A mini-binder on a phospholipase D-like domain, one mutation at a time

The surface this binder covers is mostly greasy. It is a patch where helices and strands of the target come together, with acidic residues scattered around its edge. The target is a phospholipase D-like domain-containing protein from Actinomycetes, and the binder is a 76-residue minibinder that lays several strands and loops across the patch. Everything below, structures and binding verdicts alike, comes from computation on modelled interfaces; none of it has been measured in a lab.

Target sequence: MTDHDSAEVAAIEKVFGADFTDTVITPPAGADLVWSPTNSQSALLALIHGARTSLAVENEEMADPDVVQALGDAAKRGVGVAITMTTSASSTENFDILAAAGADLGVYARSAELYIHAKVIIADAGQAGASAFVGSENFSNASLNGNRELGLITTDPGILGPLTTTLKAGHAGATPWKS
Starting binder sequence: SSPDESLTATLKKNRRGEDYVVLTLRKDGREYTAAGKVARNKKNPPAIFLLLSRSGPAIVVVRFDKDGRILSYQVL

Predicted complex (target, then binder):
Amino acid sequence: MTDHDSAEVAAIEKVFGADFTDTVITPPAGADLVWSPTNSQSALLALIHGARTSLAVENEEMADPDVVQALGDAAKRGVGVAITMTTSASSTENFDILAAAGADLGVYARSAELYIHAKVIIADAGQAGASAFVGSENFSNASLNGNRELGLITTDPGILGPLTTTLKAGHAGATPWKS
Amino acid sequence: SSPDESLTATLKKNRRGEDYVVLTLRKDGREYTAAGKVARNKKNPPAIFLLLSRSGPAIVVVRFDKDGRILSYQVL
């Protein structure tokens, strides 16, 4: 938690608190809730490690070393890893690592009309056992292990289909990183 | 979207003066909410939000205009 964002954090926590602290939240059938700091990192790493054919990924940060390694390891074992992100100066080294591992990195400049906001992982789209993460979690230590965040991992085809279409469109419009 | 379904966006500022949006989806007699960051003065991409209610989550794909108004949305 940042030292002078207490009012913003309180407003966000009140929105989440109205939905979480006084309420039992029941995930839809075939879905699981994931929480920062409790289990987001481990749940997202497990999703990436379990992918057999493909990973489609959007996020705002690529800073967590364990996530970077997991995505790179997936690419090295032959999983088709497609990552779409808006660039930042802090991501360049990790983008180079992922591209060298064989990931298909598509980027948008920060000046571009399209800004990638989503936090989504789709594993094995179009295959039996396909699953997706959607949430507030960025791939950073703060977001996975410090902040209060919430995500959903789901196998619902009604969610997977539109998410897959959306991420494909974003990736198709991106510029390859280090072509 | 259905006749009984709506999504609204309320623009707010944090203590640092930074903009954020509170999204409220009304669907099937339920109210789902989330807060999120909005990039102003750009054509926004489809943003994907996880919205929460006492009875469970909803996922929404939203397109905003440059002023932060909702152009279109899809509940997944």

In the starting model, the centre of the contact is strand 4 of the binder. I48, L50 and L52 point at target residues such as V120, L163, L150, L152 and F16. Beside them, the binder's P57 and I59 reach target residues P28, L152, V134 and I159, and L76, at the very end of the chain, rests on the target's I159, P162 and L163. Around the rim the contacts turn polar: binder R16 forms a salt bridge with target D5, and the side chain of binder K42 hydrogen-bonds to the backbone of target R110. Each mutant below is compared with the working design, meaning the best one so far.

Start at the end of the chain. L76 sits in a loop and covers the target's I159, P162 and L163, all nonpolar. The mutation L76Q keeps a similar length but swaps a greasy side chain for a polar one. Is binding gained or reduced with L76Q?

Prediction: Reduced. The model gives no trustworthy placement for Q76, so its new contacts can't be read. A likely reason is that a polar amide is a poor match for three nonpolar neighbours. The starting binder remains the working design.

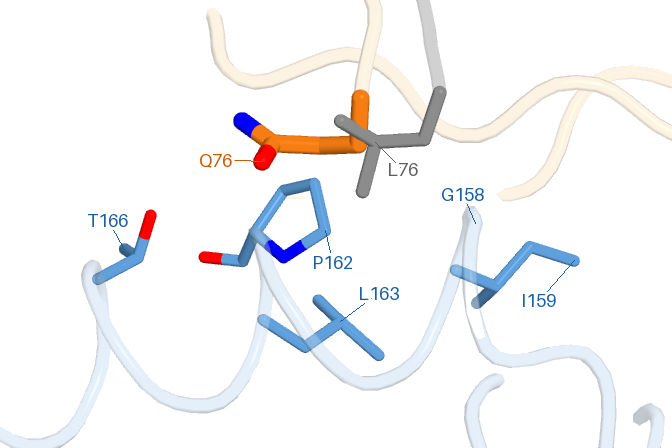
Close-up of L76Q, with the old side chain gray, the new one orange and the target's residues, including I159, P162 and L163, blue. Dashes in these pictures mark polar contacts in a single prediction; some don't hold up in repeat predictions, and the text doesn't count them.

Next is a loop at the rim, where binder K43 lies against the target's E113, a pairing of opposite charges. K43P removes the charge and the long side chain together. Would the K43P mutant bind the target weaker than the working design, or stronger?

Prediction: Stronger, most likely. P43 settles on no particular target residue, so the contacts don't explain the gain; losing a lysine beside a glutamate would, if anything, suggest a cost. K43P joins the working design.

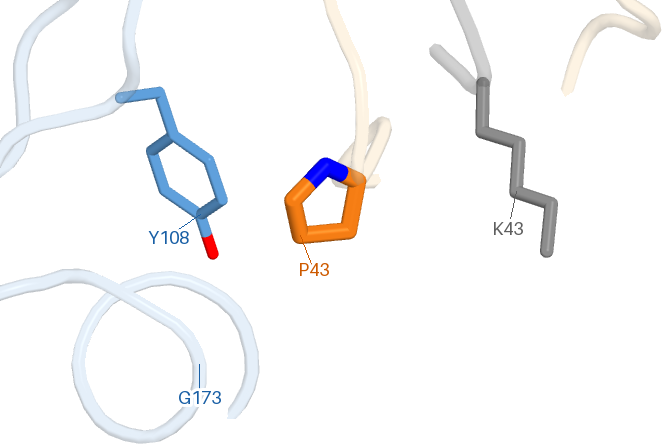
Close-up of K43P, with the old binder laid onto the new pose and target residues Y108 and G173 drawn.

Three mutations now arrive together: V38W, L52F and L76E. V38 is in a loop and has no lasting contact with the target. L52, on strand 4, covers the target's I12, F16 and L150, and L76 still rests on I159, P162 and L163. Is this mutant worse at binding than the working design?

Prediction: Yes, much worse. None of the three new side chains gets a dependable position in the model. L76E would put a negative charge among nonpolar residues, which may well hurt, but the three changes can't be separated. The working design stays as it was.

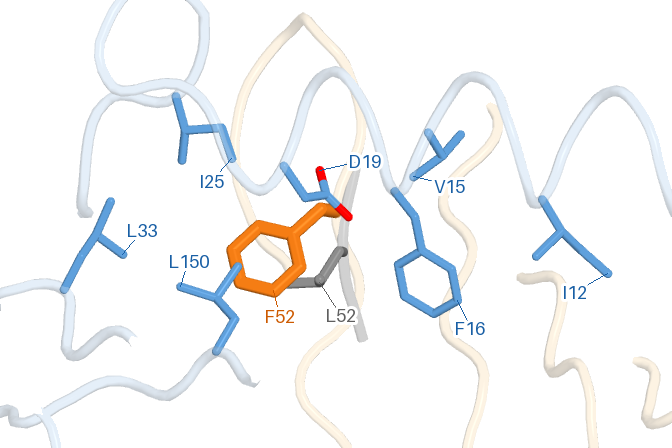
Close-up of L52F, with target residues including I12, F16 and L150 drawn.

R16Y and L50I come as a pair. R16 is in a loop and, in the current model, holds on to nothing steadily. L50 is in the middle of strand 4, against the target's V134, G135, L150, G151 and L152. Predict the outcome of R16Y with L50I on complex formation with the target.

Prediction: Complex formation is expected to be strongly disfavoured. The model can't place either new residue with confidence. Isoleucine is as greasy as leucine and the same size, so lost hydrophobicity is not the answer; its different shape might matter, but that is a guess. Neither mutation is kept.

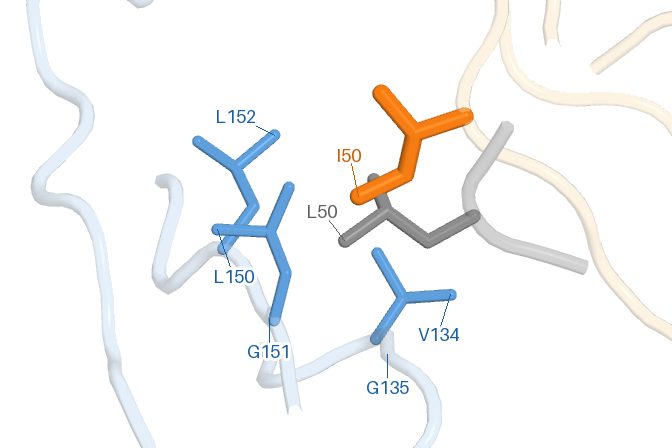
Close-up of L50I, with target residues V134, G135, L150, G151 and L152 drawn.

Two loop residues change in the next mutant, A39G and R54D. A39 touches the target's Y115, while R54 lies along F16. In which direction does A39G with R54D push binding?

Prediction: Downward. G39 only grazes Y115, and D54 leaves F16 for a light touch on T23, V24 and I25. Both new side chains are smaller than the old ones, so less surface is probably covered, though the pair can't be split. The working design is unchanged.

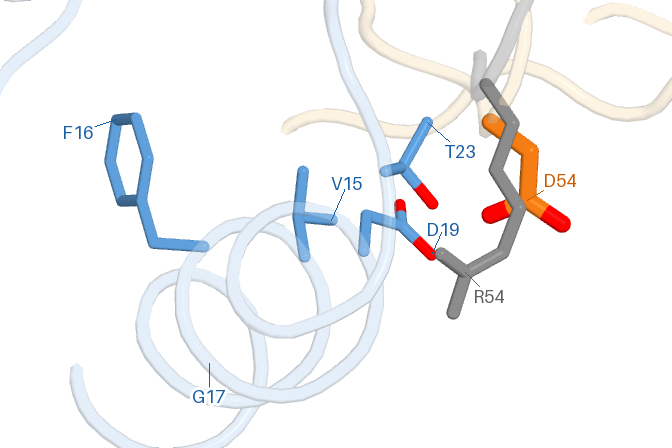
Close-up of R54D, with target residues including V15, F16 and T23 drawn.

Now two positions get large aromatic rings: A34Y and P57W. A34, on strand 3, just brushes the target's A11. P57, on strand 5, sits against P28 and L152. Is binding gained or reduced with this pair?

Prediction: Reduced. W57 keeps L152 and picks up I159 but loses P28, while Y34 lightly touches H117. The whole binder shifts, and binder P46 lets go of target T166. The added bulk may be what moves it, though either ring could be responsible. Both mutations are dropped.

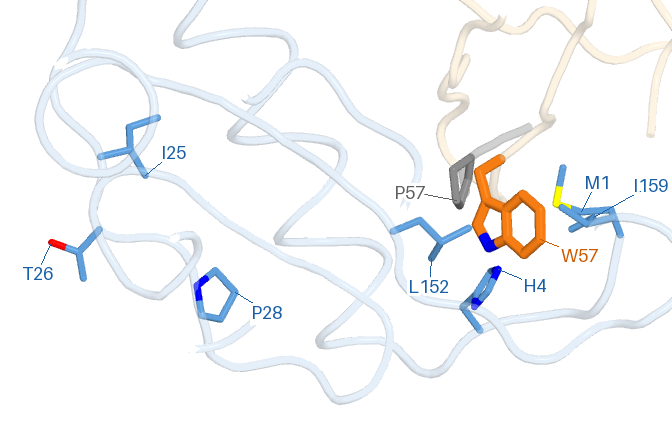
Close-up of P57W, with target residues including P28, L152 and I159 drawn.

P57 comes up again, this time as P57F, together with R16K and R40W. P57 still covers the target's P28 and L152; R16 and R40, both in loops, have no steady partner on the target. Would this triple mutant bind the target weaker than the working design, or stronger?

Prediction: Weaker, most likely. That is surprising on paper: F57 keeps both of the old contacts, K16 gains a salt bridge with target D3, and W40 brushes E113. The contacts don't explain the loss, and no single mutation can be blamed. The working design carries on without them.

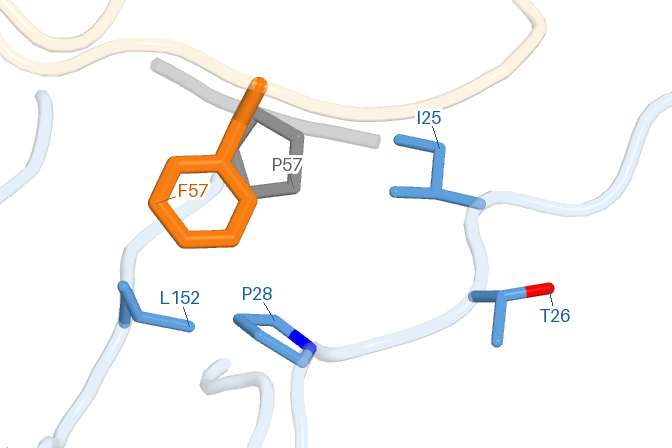
Close-up of P57F, with target residues I25, T26, P28 and L152 drawn.

P46 opens strand 4 and rests on the target's T166. P46E replaces a rigid, uncharged residue with a flexible, negatively charged one. Is the P46E mutant worse at binding than the working design?

Prediction: Yes, worse. The binder takes up a different pose, in which E46 lies against target L114 and its backbone pairs with the backbones of Y115 and H117. Proline lacks the backbone hydrogen that strand pairing often uses, so the new pairing makes sense. Why the mutant still comes out behind is not clear from the contacts. P46 stays.

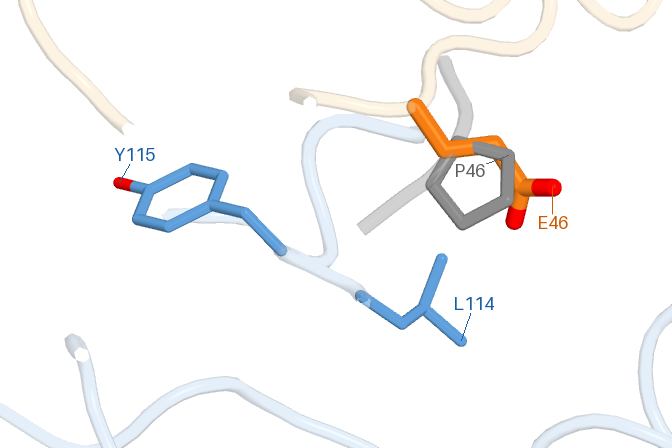
Close-up of P46E, with the old binder laid onto the new pose and target residues L114 and Y115 drawn.

The next mutant combines R16Y, S55K and P57V. R16 has no settled contact, S55 lightly touches the target's T26 from its loop, and P57 covers P28 and L152. Predict the outcome of these three mutations on complex formation with the target.

Prediction: Complex formation is expected to be favoured. V57 holds on to both P28 and L152, Y16 brushes D3, and K55 brushes I25 and T26. Elsewhere, binder K37 now lies against target Y115. Valine is small and greasy, which suits its two nonpolar neighbours, but the credit belongs to the trio. All three mutations enter the working design.

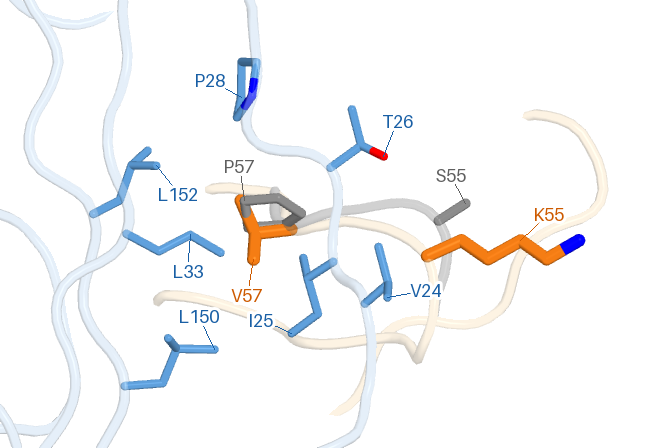
Close-up of P57V and S55K, with target residues including I25, T26, P28 and L152 drawn.

S53Y and G56N sit close together, one at the end of strand 4 and the other at the start of strand 5. S53 makes light contact with the target's V15, F16 and I25, and G56 with I25 and T26. In which direction does this pair push binding?

Prediction: Downward, and by a lot. The model can't settle where either new side chain goes. Both are larger than the residues they replace, so crowding is a reasonable suspicion, but no more than that. The working design keeps S53 and G56.

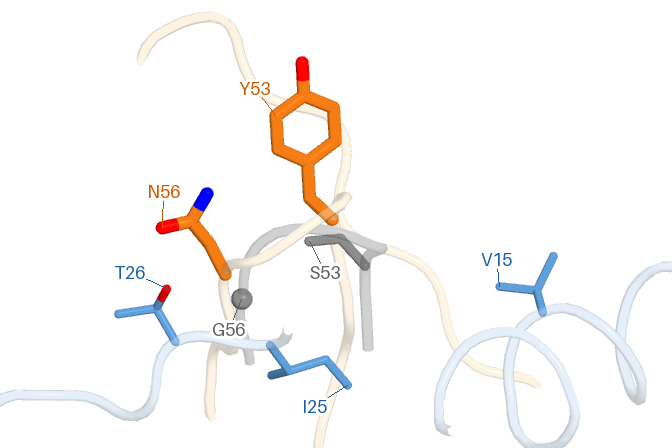
Close-up of S53Y and G56N, with target residues V15, I25 and T26 drawn.

A39 returns, this time alone. In the current model it lightly touches the target's E113 and L114, and A39P would stiffen the loop there. Is binding gained or reduced with A39P?

Prediction: Reduced. P39 has no lasting contact with the target, so even that light touch is gone. The loss of contact fits the result, though it looks like a modest cause. A39 stays.

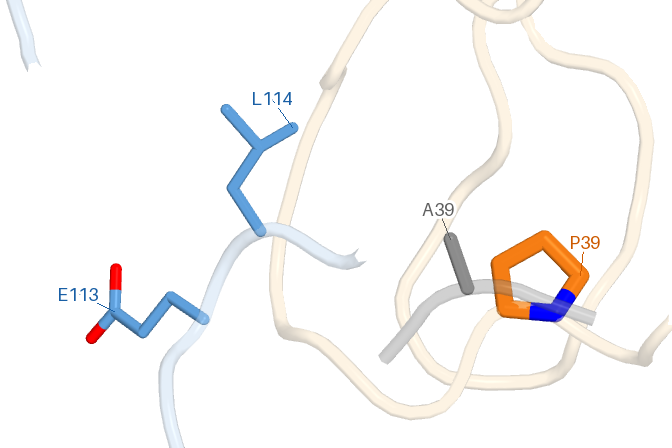
Close-up of A39P, with target residues E113 and L114 drawn.

A39V comes next, alongside F49H and L76F. A39 makes the same light contact as before, F49 on strand 4 lies against the target's H117, and L76 covers I159, P162 and L163. Would this mutant bind the target weaker than the working design, or stronger?

Prediction: Weaker, most likely, and by a wide margin. No reliable position emerges for any of the three. F49H trades a large greasy ring for a smaller, more polar one, and L76F puts a bulkier group at the end of the chain; either could contribute, and the result doesn't say which. All three are left out.

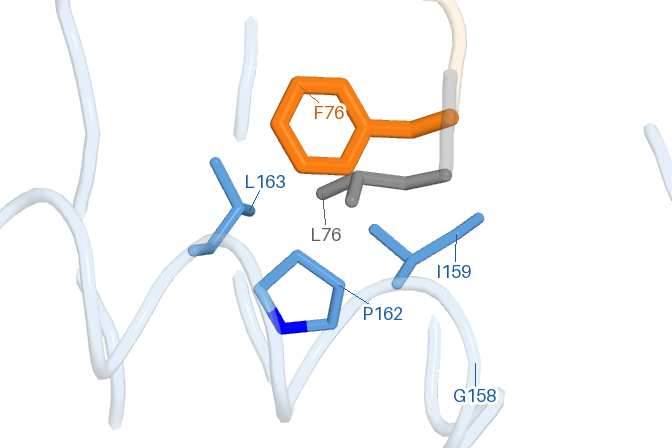
Close-up of L76F, with target residues G158, I159, P162 and L163 drawn.

P46E is worth asking about again, because the working design around it has changed: it now carries Y16, K55 and V57. P46 still rests on the target's T166. Is the P46E mutant worse at binding than this newer working design?

Prediction: Yes, worse. The pose shifts again. E46 regains its backbone pairing with target Y115 and H117 and its contact with L114, but it sits near E58, a like charge. Binder K42 also ends up near target R110, another like pair. Binder K37 loses Y115, I48 loses T166, and L50 exchanges V134 for L150. The like charges and lost contacts may outweigh the new pairing. P46 is retained.

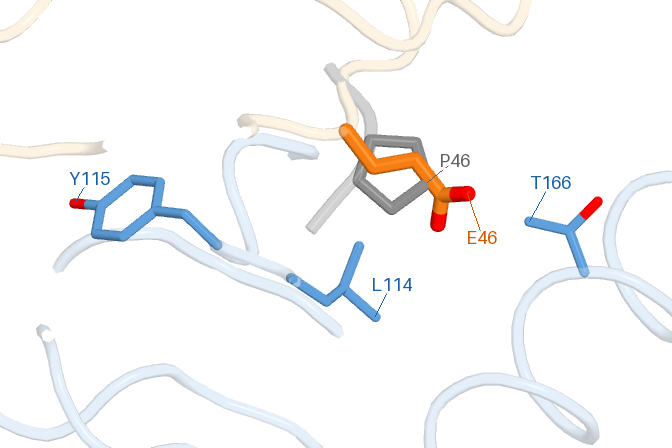
Close-up of P46E in the newer working design, with the old binder laid onto the new pose and target residues L114, Y115 and T166 drawn.

R54 is now tested by itself. From its loop, its side chain hydrogen-bonds to the backbone of the target's V15 and F16 and lies against both residues. R54P removes the long, charged side chain. Predict the outcome of R54P on complex formation with the target.

Prediction: Complex formation is expected to be strongly disfavoured. P54 only skims T23, V24 and I25. Proline's side chain can't form hydrogen bonds, so losing that link to the target is the likely reason. R54 stays.

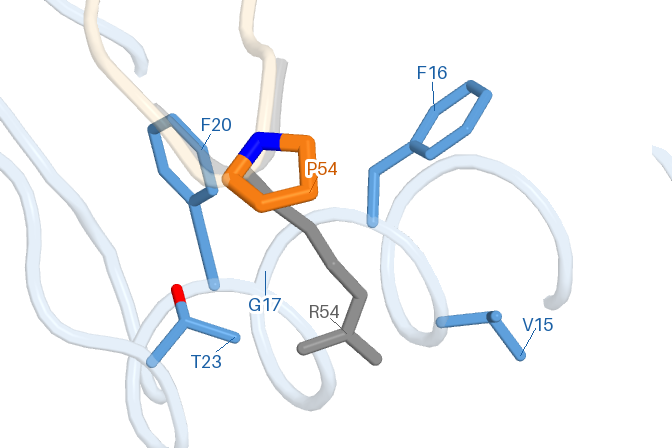
Close-up of R54P, with target residues including V15, F16 and T23 drawn.

On strand 3, A35 sits against the target's A7. A35I offers more greasy surface to a stretch of small alanines. In which direction does A35I push binding?

Prediction: Downward, and far. I35 does reach more of the target, touching A10 and A11 as well as A7, so the contact list points the wrong way. Size is the plain difference, and there may be too little room for it here. The working design keeps A35.

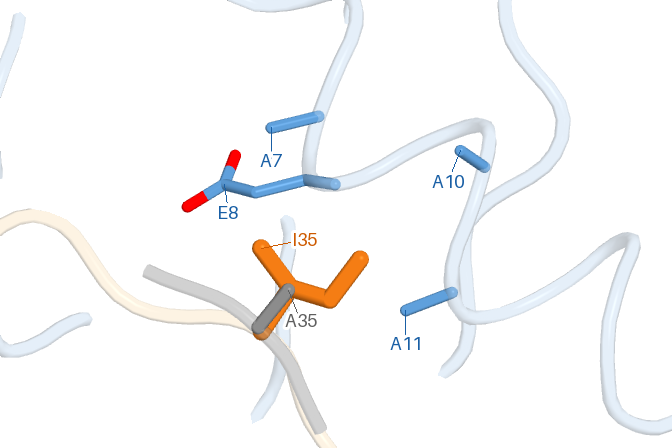
Close-up of A35I, with target residues A7, E8, A10 and A11 drawn.

P46E now appears with a mutation next door, P45T. P45 lightly touches the target's Y108 and G170, and P46 rests on T166. Both prolines at the start of strand 4 would be gone. Is binding gained or reduced with P45T and P46E together?

Prediction: Gained, by a wide margin. The pose shifts, and the backbones of binder N44 and E46 pair with the target's strand, N44 at E113 and E46 at Y115, H117 and A118. T45 lies against H117, P43 against E113, and K42's side chain hydrogen-bonds to the backbone of R110. K37, I48 and L50 give up the same contacts as before, and E46 is still near E58. Longer strand pairing is the likely benefit. P46E alone falls short twice, so the gain depends on having P45T there too; P45T alone is untested. Both join the working design.

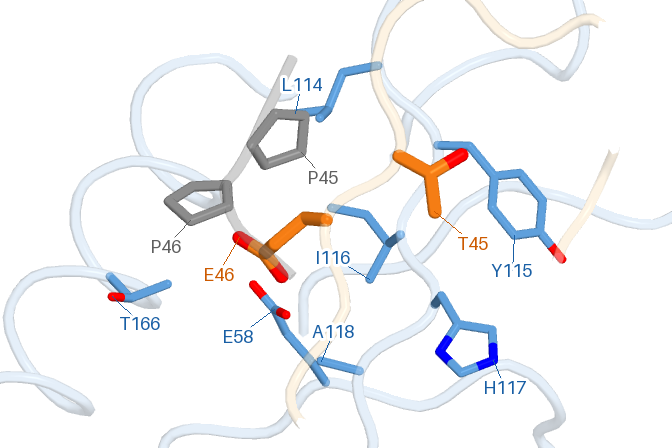
Close-up of P46E and P45T, with target residues including E58, L114, Y115, H117 and A118 drawn.

The next mutant joins K37I, S53F and R54P. K37 lies against the target's H4, and its backbone hydrogen-bonds to H117. S53 lightly touches V15 and F16, and R54 hydrogen-bonds through its side chain to the backbone of V15 while covering F16. Would this mutant bind the target weaker than the working design, or stronger?

Prediction: Weaker, most likely, and by a lot. The pose is a different one: I37 moves to W35, R148, E149 and L150, while F53 and P54 only skim T23 and I25. R54P is strongly unfavourable by itself earlier on, so losing that arginine probably accounts for part of the damage; the shares of the other two are unknown. None is kept.

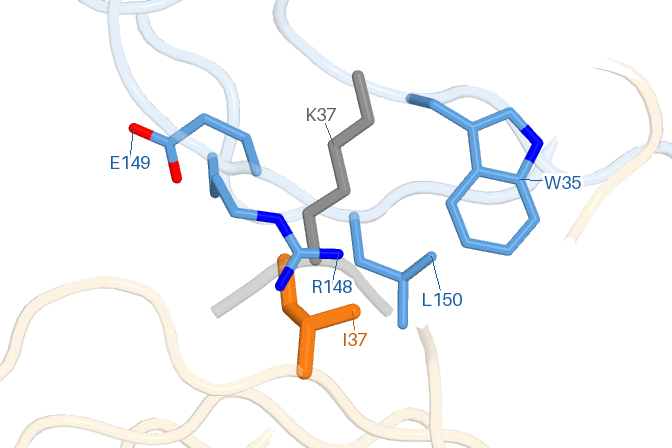
Close-up of K37I, with the old binder laid onto the new pose and target residues W35, R148, E149 and L150 drawn.

That leaves the mutant with P45T and P46E as the overall best. Relative to the start it carries R16Y, K43P, P45T, P46E, S55K and P57V, and it is predicted to bind far better than the starting design.

Final binder sequence: SSPDESLTATLKKNRYGEDYVVLTLRKDGREYTAAGKVARNKPNTEAIFLLLSRKGVAIVVVRFDKDGRILSYQVL

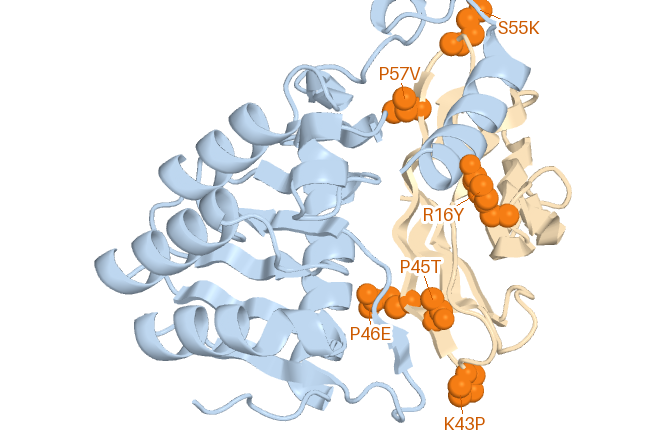
The whole final complex, with the target pale blue, the binder pale orange and the side chains that differ from the start shown as orange spheres.

What does this target want from a binder? First, the predictions favor a greasy core. In the final model, binder I48, L50, L52, V57, I59 and L76 cover target residues such as V120, L163, L150, L152, F16, P28 and I159. L76 has the clearest support: glutamine alone weakens predicted binding, and glutamate and phenylalanine both appear in mutants that do much worse. L50I, L52F and F49H also occur only in poor combinations, which is a reason for caution rather than proof. At position 57, valine belongs to a successful trio, while tryptophan and phenylalanine belong to unsuccessful groups.

Second, they favor strand pairing along the target's E113 to A118. Threonine at 45 with glutamate at 46 goes with that pairing and a large predicted gain, but glutamate beside the old proline does not pay off. The nearby E58 is also negative, so a side chain without a negative charge at 46 would be a sensible thing to test. Proline at 43 helps on its own, for reasons the contacts don't show.

Third, they favor keeping R54, whose side chain reaches the target's backbone near V15. Proline there is strongly unfavourable, and aspartate appears in a weaker pair.

Finally, they favor restraint where the fit seems close. A35 should stay small, since isoleucine costs a great deal. A39 is best left as alanine: proline alone is worse, and glycine and valine appear only in losing combinations. Larger residues at S53 and G56 also come only with large predicted losses, though always in company. Positions 16 and 55, which touch the target lightly, accept tyrosine and lysine within the successful trio and look like the freer places to experiment.